Reshaping a nanobody against a PAS domain-containing protein

The surface covered by this nanobody consisted mainly of β-strands, flanked by loops and the edge of a helix, on a PAS domain-containing protein from Sphingobacteriaceae. It offered exposed backbone, hydrophobic side chains and a good deal of positive charge. All structures and binding outcomes described here were predicted, with no affinity measurements behind them.

Target sequence: MNKLSLSEPPTRPRGGIRWKPIGDSGSLDVDPRLMILDIDYTAAKLLNCDQRSVRGYNVWDVLCASLPAYHHQVVNAAITNRERRVIRTRLSGTNVPVFLTVVPKSNGCMNIMVSRIS

Starting nanobody sequence: DVQLVESGGGLVQPGGSLRLSCAASGRTISNYIMGWFRQAPGKEREFVVAIDSVGPIFDAVSLEGRFTISRDNAKNTVYLQINSLRPEDTAVYYCASDRDPDVYTEERLRNLKYWGQGTLVTVSS

Folding the sequences together gives this model.
Amino acid sequence: MNKLSLSEPPTRPRGGIRWKPIGDSGSLDVDPRLMILDIDYTAAKLLNCDQRSVRGYNVWDVLCASLPAYHHQVVNAAITNRERRVIRTRLSGTNVPVFLTVVPKSNGCMNIMVSRIS
Amino acid sequence: DVQLVESGGGLVQPGGSLRLSCAASGRTISNYIMGWFRQAPGKEREFVVAIDSVGPIFDAVSLEGRFTISRDNAKNTVYLQINSLRPEDTAVYYCASDRDPDVYTEERLRNLKYWGQGTLVTVSS
Repeated sequence: MNKLSLSEPPTRPRGGIRWKPIGDSGSLDVDPRLMILDIDYTAAKLLNCDQRSVRGYNVWDVLCASLPAYHHQVVNAAITNRERRVIRTRLSGTNVPVFLTVVPKSNGCMNIMVSRIS
Repeated sequence: DVQLVESGGGLVQPGGSLRLSCAASGRTISNYIMGWFRQAPGKEREFVVAIDSVGPIFDAVSLEGRFTISRDNAKNTVYLQINSLRPEDTAVYYCASDRDPDVYTEERLRNLKYWGQGTLVTVSS
């Protein structure tokens, strides 16, 4: 695994803060139009979606199905406004507690991590 | 309210290591983010590292992973392990704390509510 896990991109001045998840973590990559470029096995399993078939879908359409309504606004805003956020939430179908991490990149893409708590 | 007391500061040589402790009292830290900051003479206080109550760690990219935080909830204490010490690491190191938020931002991490008195680390040139 490659480029993004080795160092933070220069999207922020020196002194940026790196986020280190715990437990089972999965991630997905999103293009500038908010379409899913790729999703790893762990993220697909946590989000209860088909790893192969979600490529090209709008990332919010996939995430809103898995997130409780009280966090829809903050997560959707982070994605659409390209805001770096770490959000403590629960996956609605399974009630599994997770951290959802939104990381905008300097190239216009975005990485989103889903990290199981416990 | 939570009270924080740092200890373990002192004089060390470059390349050495040092472990700082932060004892919390007044309440348990089990639902609190705990963090370390530092302030060198004439400079602004800067974020070093923090740990959420359930384990996620946030660290300053510029410090190149040389700073490791851990927590021991049974002892109501957090630790900072500083490795490969450099003269520029000379600073007063502060323990800080706040209730875990639902949403973390860099601004939130840089503005914690409770602060200790600090412990001085001097790295000889």

Residues are numbered sequentially along each chain, not by an antibody convention. The nanobody's CDR2 and adjoining framework ran along target residues Gly16 to Ile22 and reached Phe99, while CDR3 followed target Arg85 to Arg88 and folded back over Ile17. Each candidate was made from, and compared with, the current lead, initially the starting nanobody. Mutated residues always belong to the binder.

The first candidate changed Pro56 to Asn in CDR2, where the proline rested against target Ile22 and Phe99. The mutation was predicted to be severely damaging. Asparagine touched target Trp19 and Phe99 but left Ile22, and although binder Tyr104 gained contact with Phe99, binder Asp52 lost its salt bridge to target Arg88. A flexible, polar residue probably could not reproduce the fit of the rigid ring.

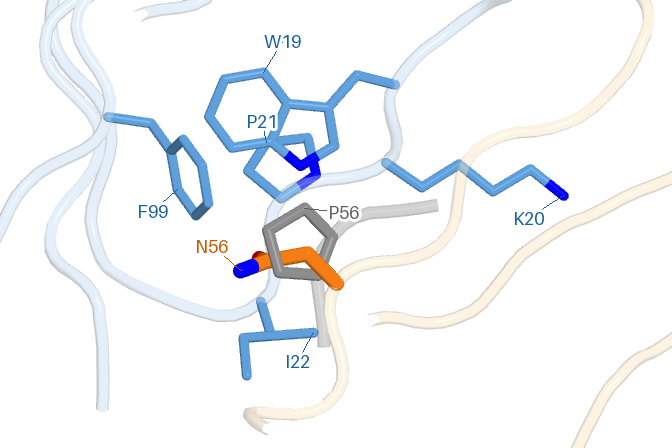
Pro56 to Asn near target Trp19, Ile22 and Phe99, with the old side chain gray, the new one orange and target residues blue. Throughout, dashed lines are the polar contacts of just the one model drawn; the text goes by what most predictions agree on, which may be fewer bonds.

The next candidate combined Asp52 to Ser and Gly55 to Arg in CDR2 with Arg99 to Glu in CDR3. Asp52 formed the salt bridge to target Arg88, Gly55 grazed target Ile22, and Arg99 had no lasting contact. The calculation strongly disfavored the combination. Ser52 only brushed target Phe99, Arg55 still just grazed Ile22, and Glu99 found no partner. Binder Asp100 also stopped packing against Arg88. Weaker engagement of that arginine may have contributed, though no mutation could be blamed individually.

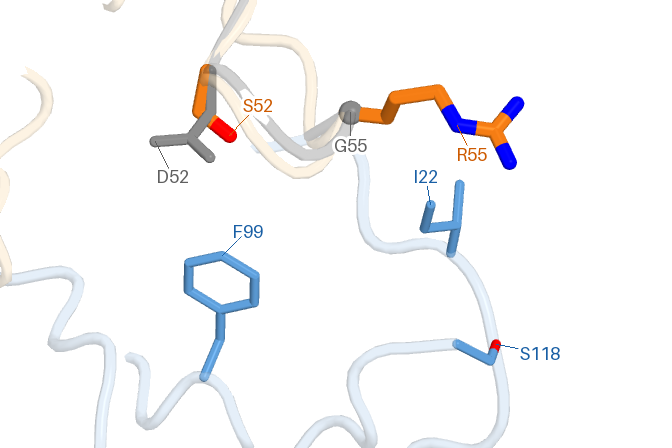
Asp52 to Ser and Gly55 to Arg near target Ile22 and Phe99, with the old binder laid onto the new pose.

Another CDR2 candidate carried Gly55 to Ser, Phe58 to Leu and Asp59 to Lys. Gly55 lay lightly against target Ile22, and Phe58 packed on Ile17 and Trp19. Asp59 paired with the backbone of target Arg18 and formed salt bridges with Arg18 and Lys20. This candidate came out far behind in the prediction, and no reliable bound arrangement emerged. Placing lysine beside positive residues was a plausible cause, but the smaller side chain at 58 or the loss of glycine could also have mattered.

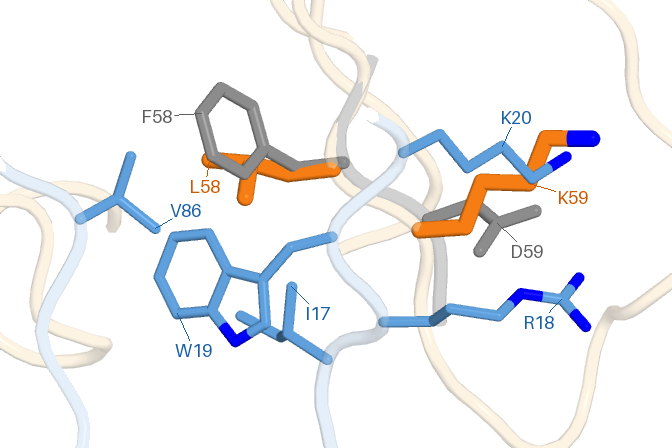
Phe58 to Leu and Asp59 to Lys near target Ile17, Arg18, Trp19 and Lys20, laid onto the earlier design's pose.

In CDR3, the mutation Asp102 to Tyr altered a residue whose backbone hydrogen-bonded to that of target Arg88. The result was expected to be a much weaker binder. The bond survived and the ring packed on target His71, while binder Pro56 lost contact with Ile22. The added bulk may have shifted the nanobody, and a negative charge near Arg88 was gone.

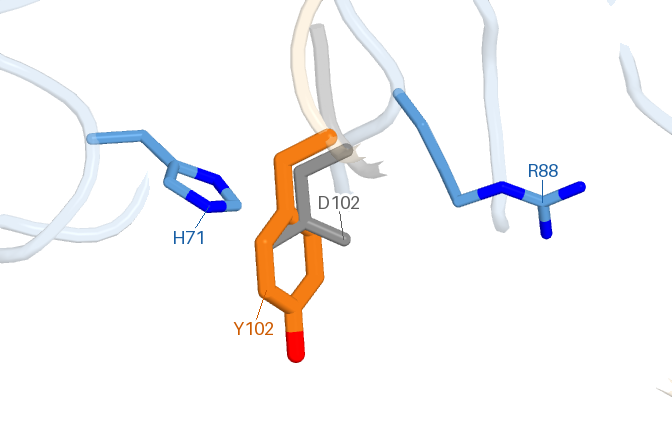
Asp102 to Tyr beside target His71 and Arg88.

Asp102 to Ser placed a small side chain on the same stretch of paired backbone. It was disfavored by the calculation, though less heavily than tyrosine. The bond to Arg88 again remained, and binder Phe58 gained contact with target Val86. Since both replacements removed the carboxylate, negative charge probably helped here even without a salt bridge.

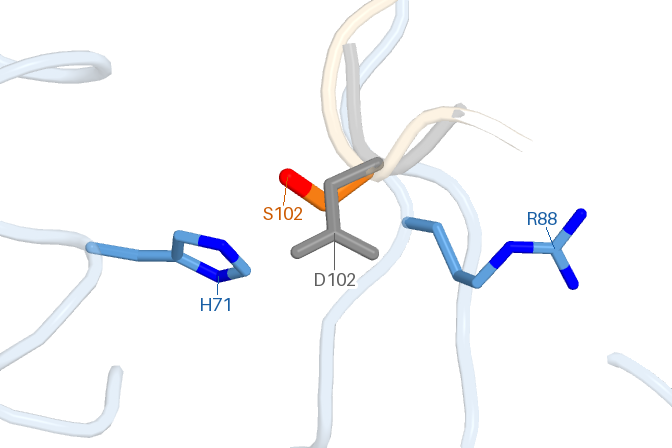
Asp102 to Ser beside target His71 and Arg88.

Farther along CDR3, Leu109 to Asp replaced a side chain that packed on target Ile17. The predicted damage was large, and the nanobody could no longer be placed with confidence. Ile17 was also covered by binder Phe47 and Phe58, so a charge in this hydrophobic cluster was probably costly.

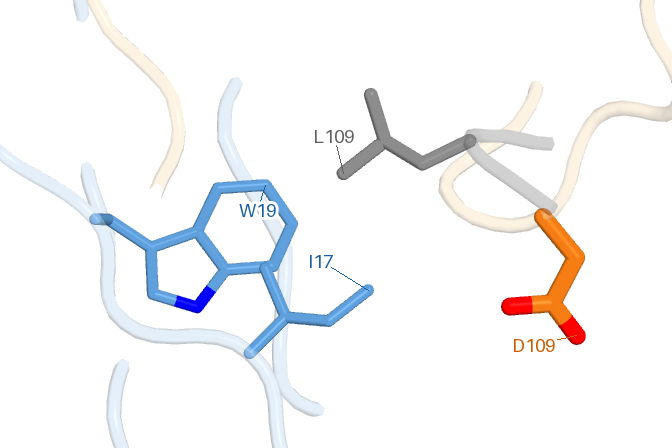
Leu109 to Asp near target Ile17 and Trp19, laid onto the earlier design's pose.

Leu109 to Asn put a neutral amide in place of the same contact with Ile17. This candidate also fell far behind in the prediction, without a dependable pose. Charge alone therefore seemed insufficient to explain the aspartate result, and the position appeared to need a nonpolar side chain.

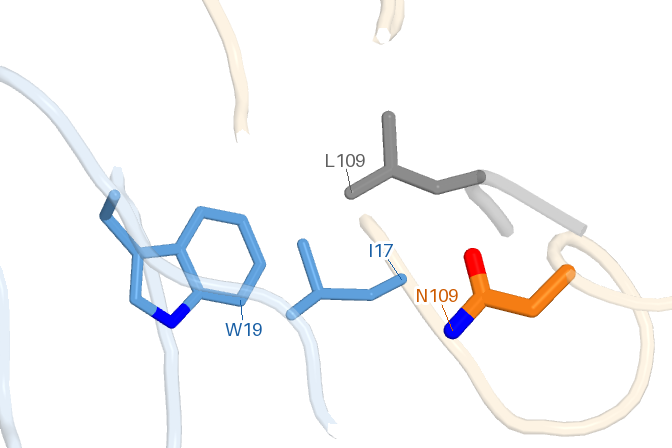
Leu109 to Asn near target Ile17 and Trp19, laid onto the earlier design's pose.

Glu106 to Asp shortened a CDR3 residue that packed on target Ile17 and hydrogen-bonded to its backbone. The mutation was predicted to be advantageous, and the candidate became the current lead. Aspartate kept the packing but exchanged the hydrogen bond for a salt bridge with target Arg84. A shorter side chain apparently fitted better between Ile17 and Arg84.

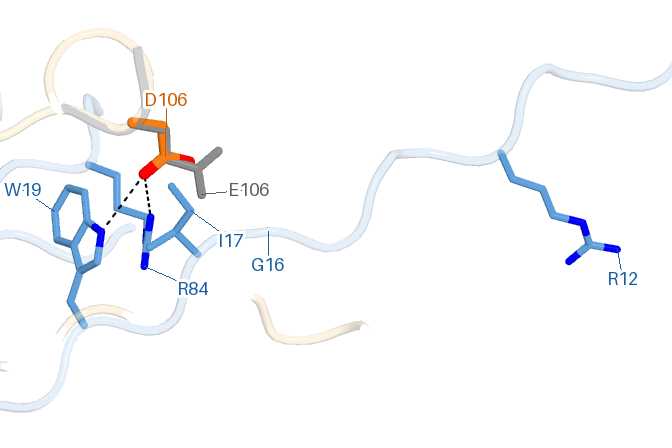
Glu106 to Asp among target Gly16, Ile17, Trp19 and Arg84.

Arg108 to Gln changed a CDR3 residue with no persistent target contact. The candidate was expected to be a weaker binder. Glutamine made no steady contact either, but a backbone hydrogen bond from binder Pro101 to target Arg88, present in the current lead, disappeared. An indirect effect on loop shape was possible, although the contacts gave no clear explanation.

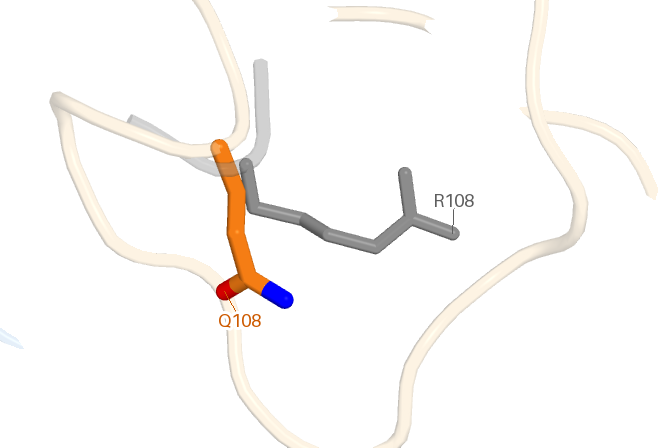
Arg108 to Gln, with no target residue close enough to be drawn.

Thr105 to Ser removed a methyl group from a CDR3 residue lying against target Arg85. The calculation favored it, and it joined Asp106 in the current lead. Serine kept the same contact, so the reason was not evident. The smaller residue may simply have settled more easily against the strand.

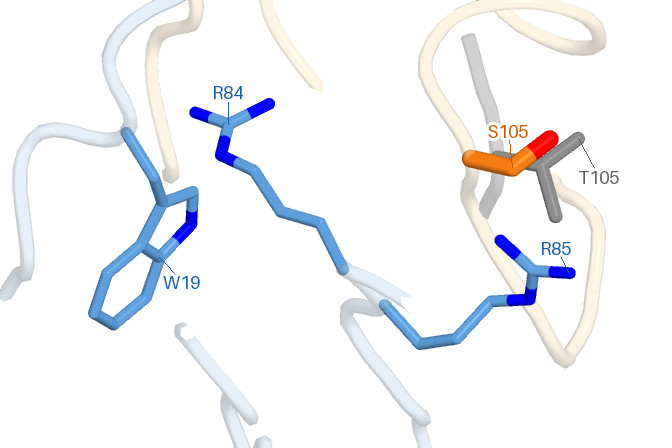
Thr105 to Ser near target Trp19, Arg84 and Arg85.

The following candidate combined Val54 to Ser in CDR2 with Asp106 to Pro and Arg108 to Tyr in CDR3. Val54 packed on target Phe99 and Ile117, Asp106 touched Ile17 and paired with Arg84, and Arg108 had no steady partner. The combination came out ahead in the prediction, and all three mutations passed into the current lead. Ser54 made only glancing contacts, Pro106 packed on Arg84, and Tyr108 stayed clear of the target. Binder Pro56 gained contact with target Pro21, and binder Phe58 regained contact with Ile17. Proline may have stiffened CDR3, but credit could not be assigned. The salt bridge at 106 was evidently dispensable in this setting.

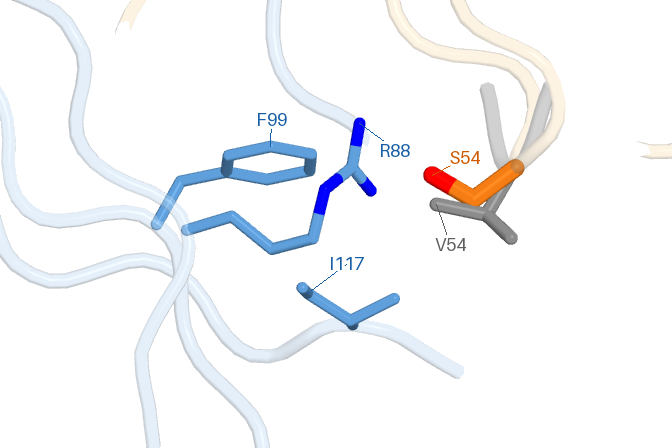
Val54 to Ser near target Arg88, Phe99 and Ile117.

Ile57 to Val in CDR2 was then tried with Tyr104 to Gly and Arg110 to Glu in CDR3. Ile57 paired with the backbone of target Lys20, Tyr104 both paired with and packed on Val86, and Arg110 lay against Ile17. The set was strongly disfavored by the calculation and yielded no trustworthy complex. Glycine could have removed packing and loosened the paired strand, although the other mutations, including a charge reversal, may have shared responsibility.

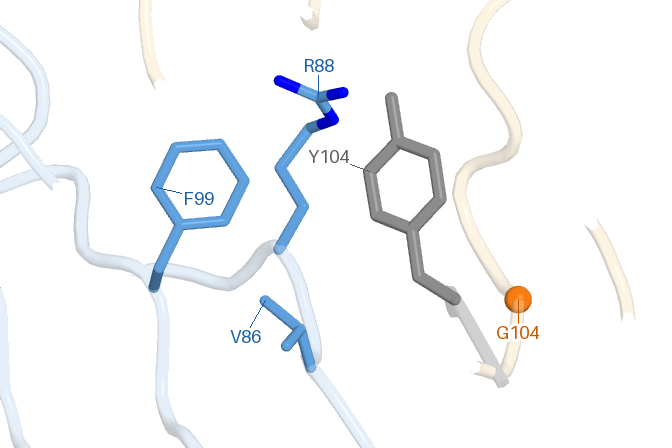
Tyr104 to Gly near target Val86, Arg88 and Phe99, laid onto the earlier design's pose.

Val103 to Phe enlarged a CDR3 side chain nestled against target Val74, Arg85 and Ile87. A much weaker binder was predicted. Phenylalanine touched the same residues, but hydrogen bonds from binder Pro101 to target Arg88 and from binder Asp102 to target His71 were lost. The ring probably pushed the neighboring part of the loop away.

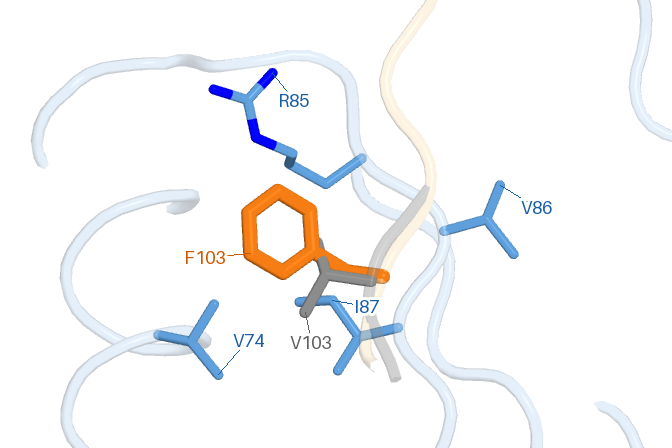
Val103 to Phe against target Val74, Arg85 and Ile87.

Pro56 to Ile replaced the CDR2 proline, which by now contacted target Trp19, Pro21, Ile22 and Phe99. This was predicted to be highly damaging. Isoleucine kept all but Pro21, and binder Ser54 gained a hydrogen bond to Arg88. However, binder Asp100 lost its packing and Pro101 its hydrogen bond with Arg88, and Pro106 left Arg84. Together with the asparagine result, this suggested that proline's shape and backbone restraint mattered beyond hydrophobicity.

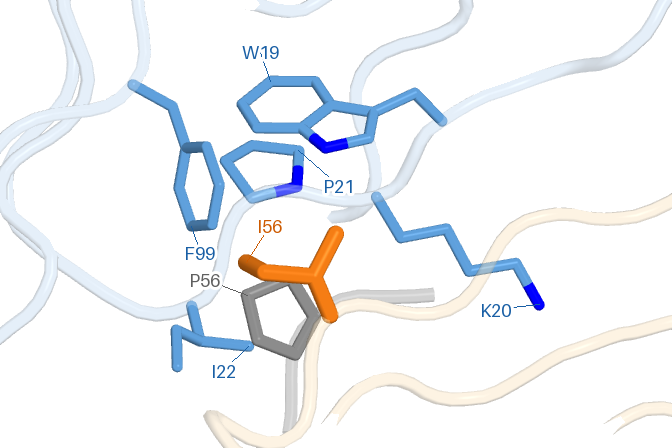
Pro56 to Ile near target Trp19, Pro21, Ile22 and Phe99.

Ser105 to Asp introduced a negative charge where serine touched target Arg85. The prediction put this candidate far behind. Aspartate packed on the arginine without forming a salt bridge, while binder Pro106 and Arg110 lost contact with target Arg84 and Ile17, respectively. As serine had also outperformed threonine, the site seemed to suit a small, neutral residue.

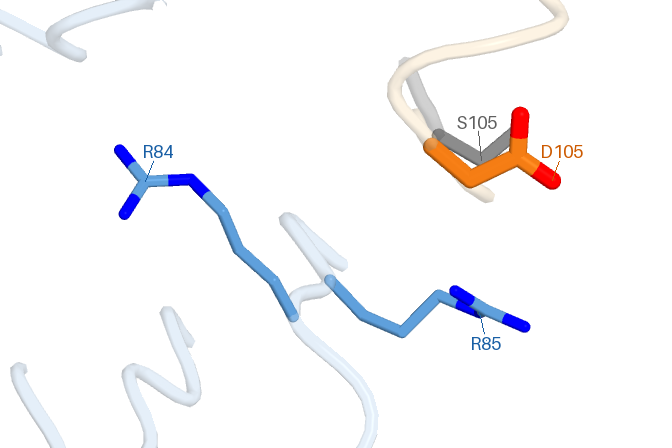
Ser105 to Asp beside target Arg84 and Arg85.

Val103 to Met put a longer, flexible side chain into the site formed by target Val74, Arg85 and Ile87. The calculation disfavored it, though less than phenylalanine. Methionine retained Arg85 and Ile87 but lost Val74. Compact, branched valine apparently matched the space better than either larger residue.

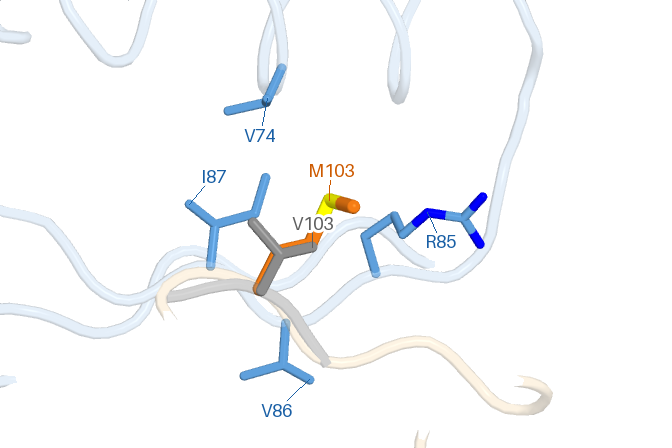
Val103 to Met near target Val74, Arg85 and Ile87.

The best design was therefore the lead carrying Val54 to Ser, Thr105 to Ser, Glu106 to Pro and Arg108 to Tyr. It came out far ahead of the starting nanobody in the prediction, with a confidently modelled interface.

Final nanobody sequence: DVQLVESGGGLVQPGGSLRLSCAASGRTISNYIMGWFRQAPGKEREFVVAIDSSGPIFDAVSLEGRFTISRDNAKNTVYLQINSLRPEDTAVYYCASDRDPDVYSPEYLRNLKYWGQGTLVTVSS

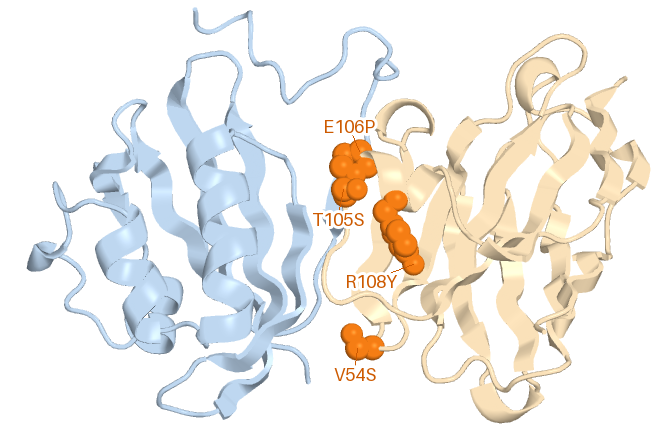
The final complex, with the target pale blue, the binder pale orange and side chains that differ from the start as orange spheres.

Overall, the predictions favored a binder that paired its backbone with both target segments: Ile57, Asp59 and Val61 with target Lys20, Arg18 and Gly16, and Asp102 and Tyr104 with target Arg88 and Val86. The favored design kept acidic side chains at 52, 100 and 102 around target Arg88 and His71, and at 59 beside Arg18 and Lys20. Its hydrophobic contacts came from Phe47, Phe58 and Leu109 around target Ile17, rigid Pro56 against Trp19, Ile22 and Phe99, and compact Val103 against Val74 and Ile87. Beside target Arg85 and Arg84, the predictions preferred serine at 105 and a short residue at 106, either aspartate or, alongside other mutations, proline. They argued against replacing Pro56, removing the charge at 102, enlarging 103, making 109 polar, or adding an acid at 105 merely because an arginine lay nearby.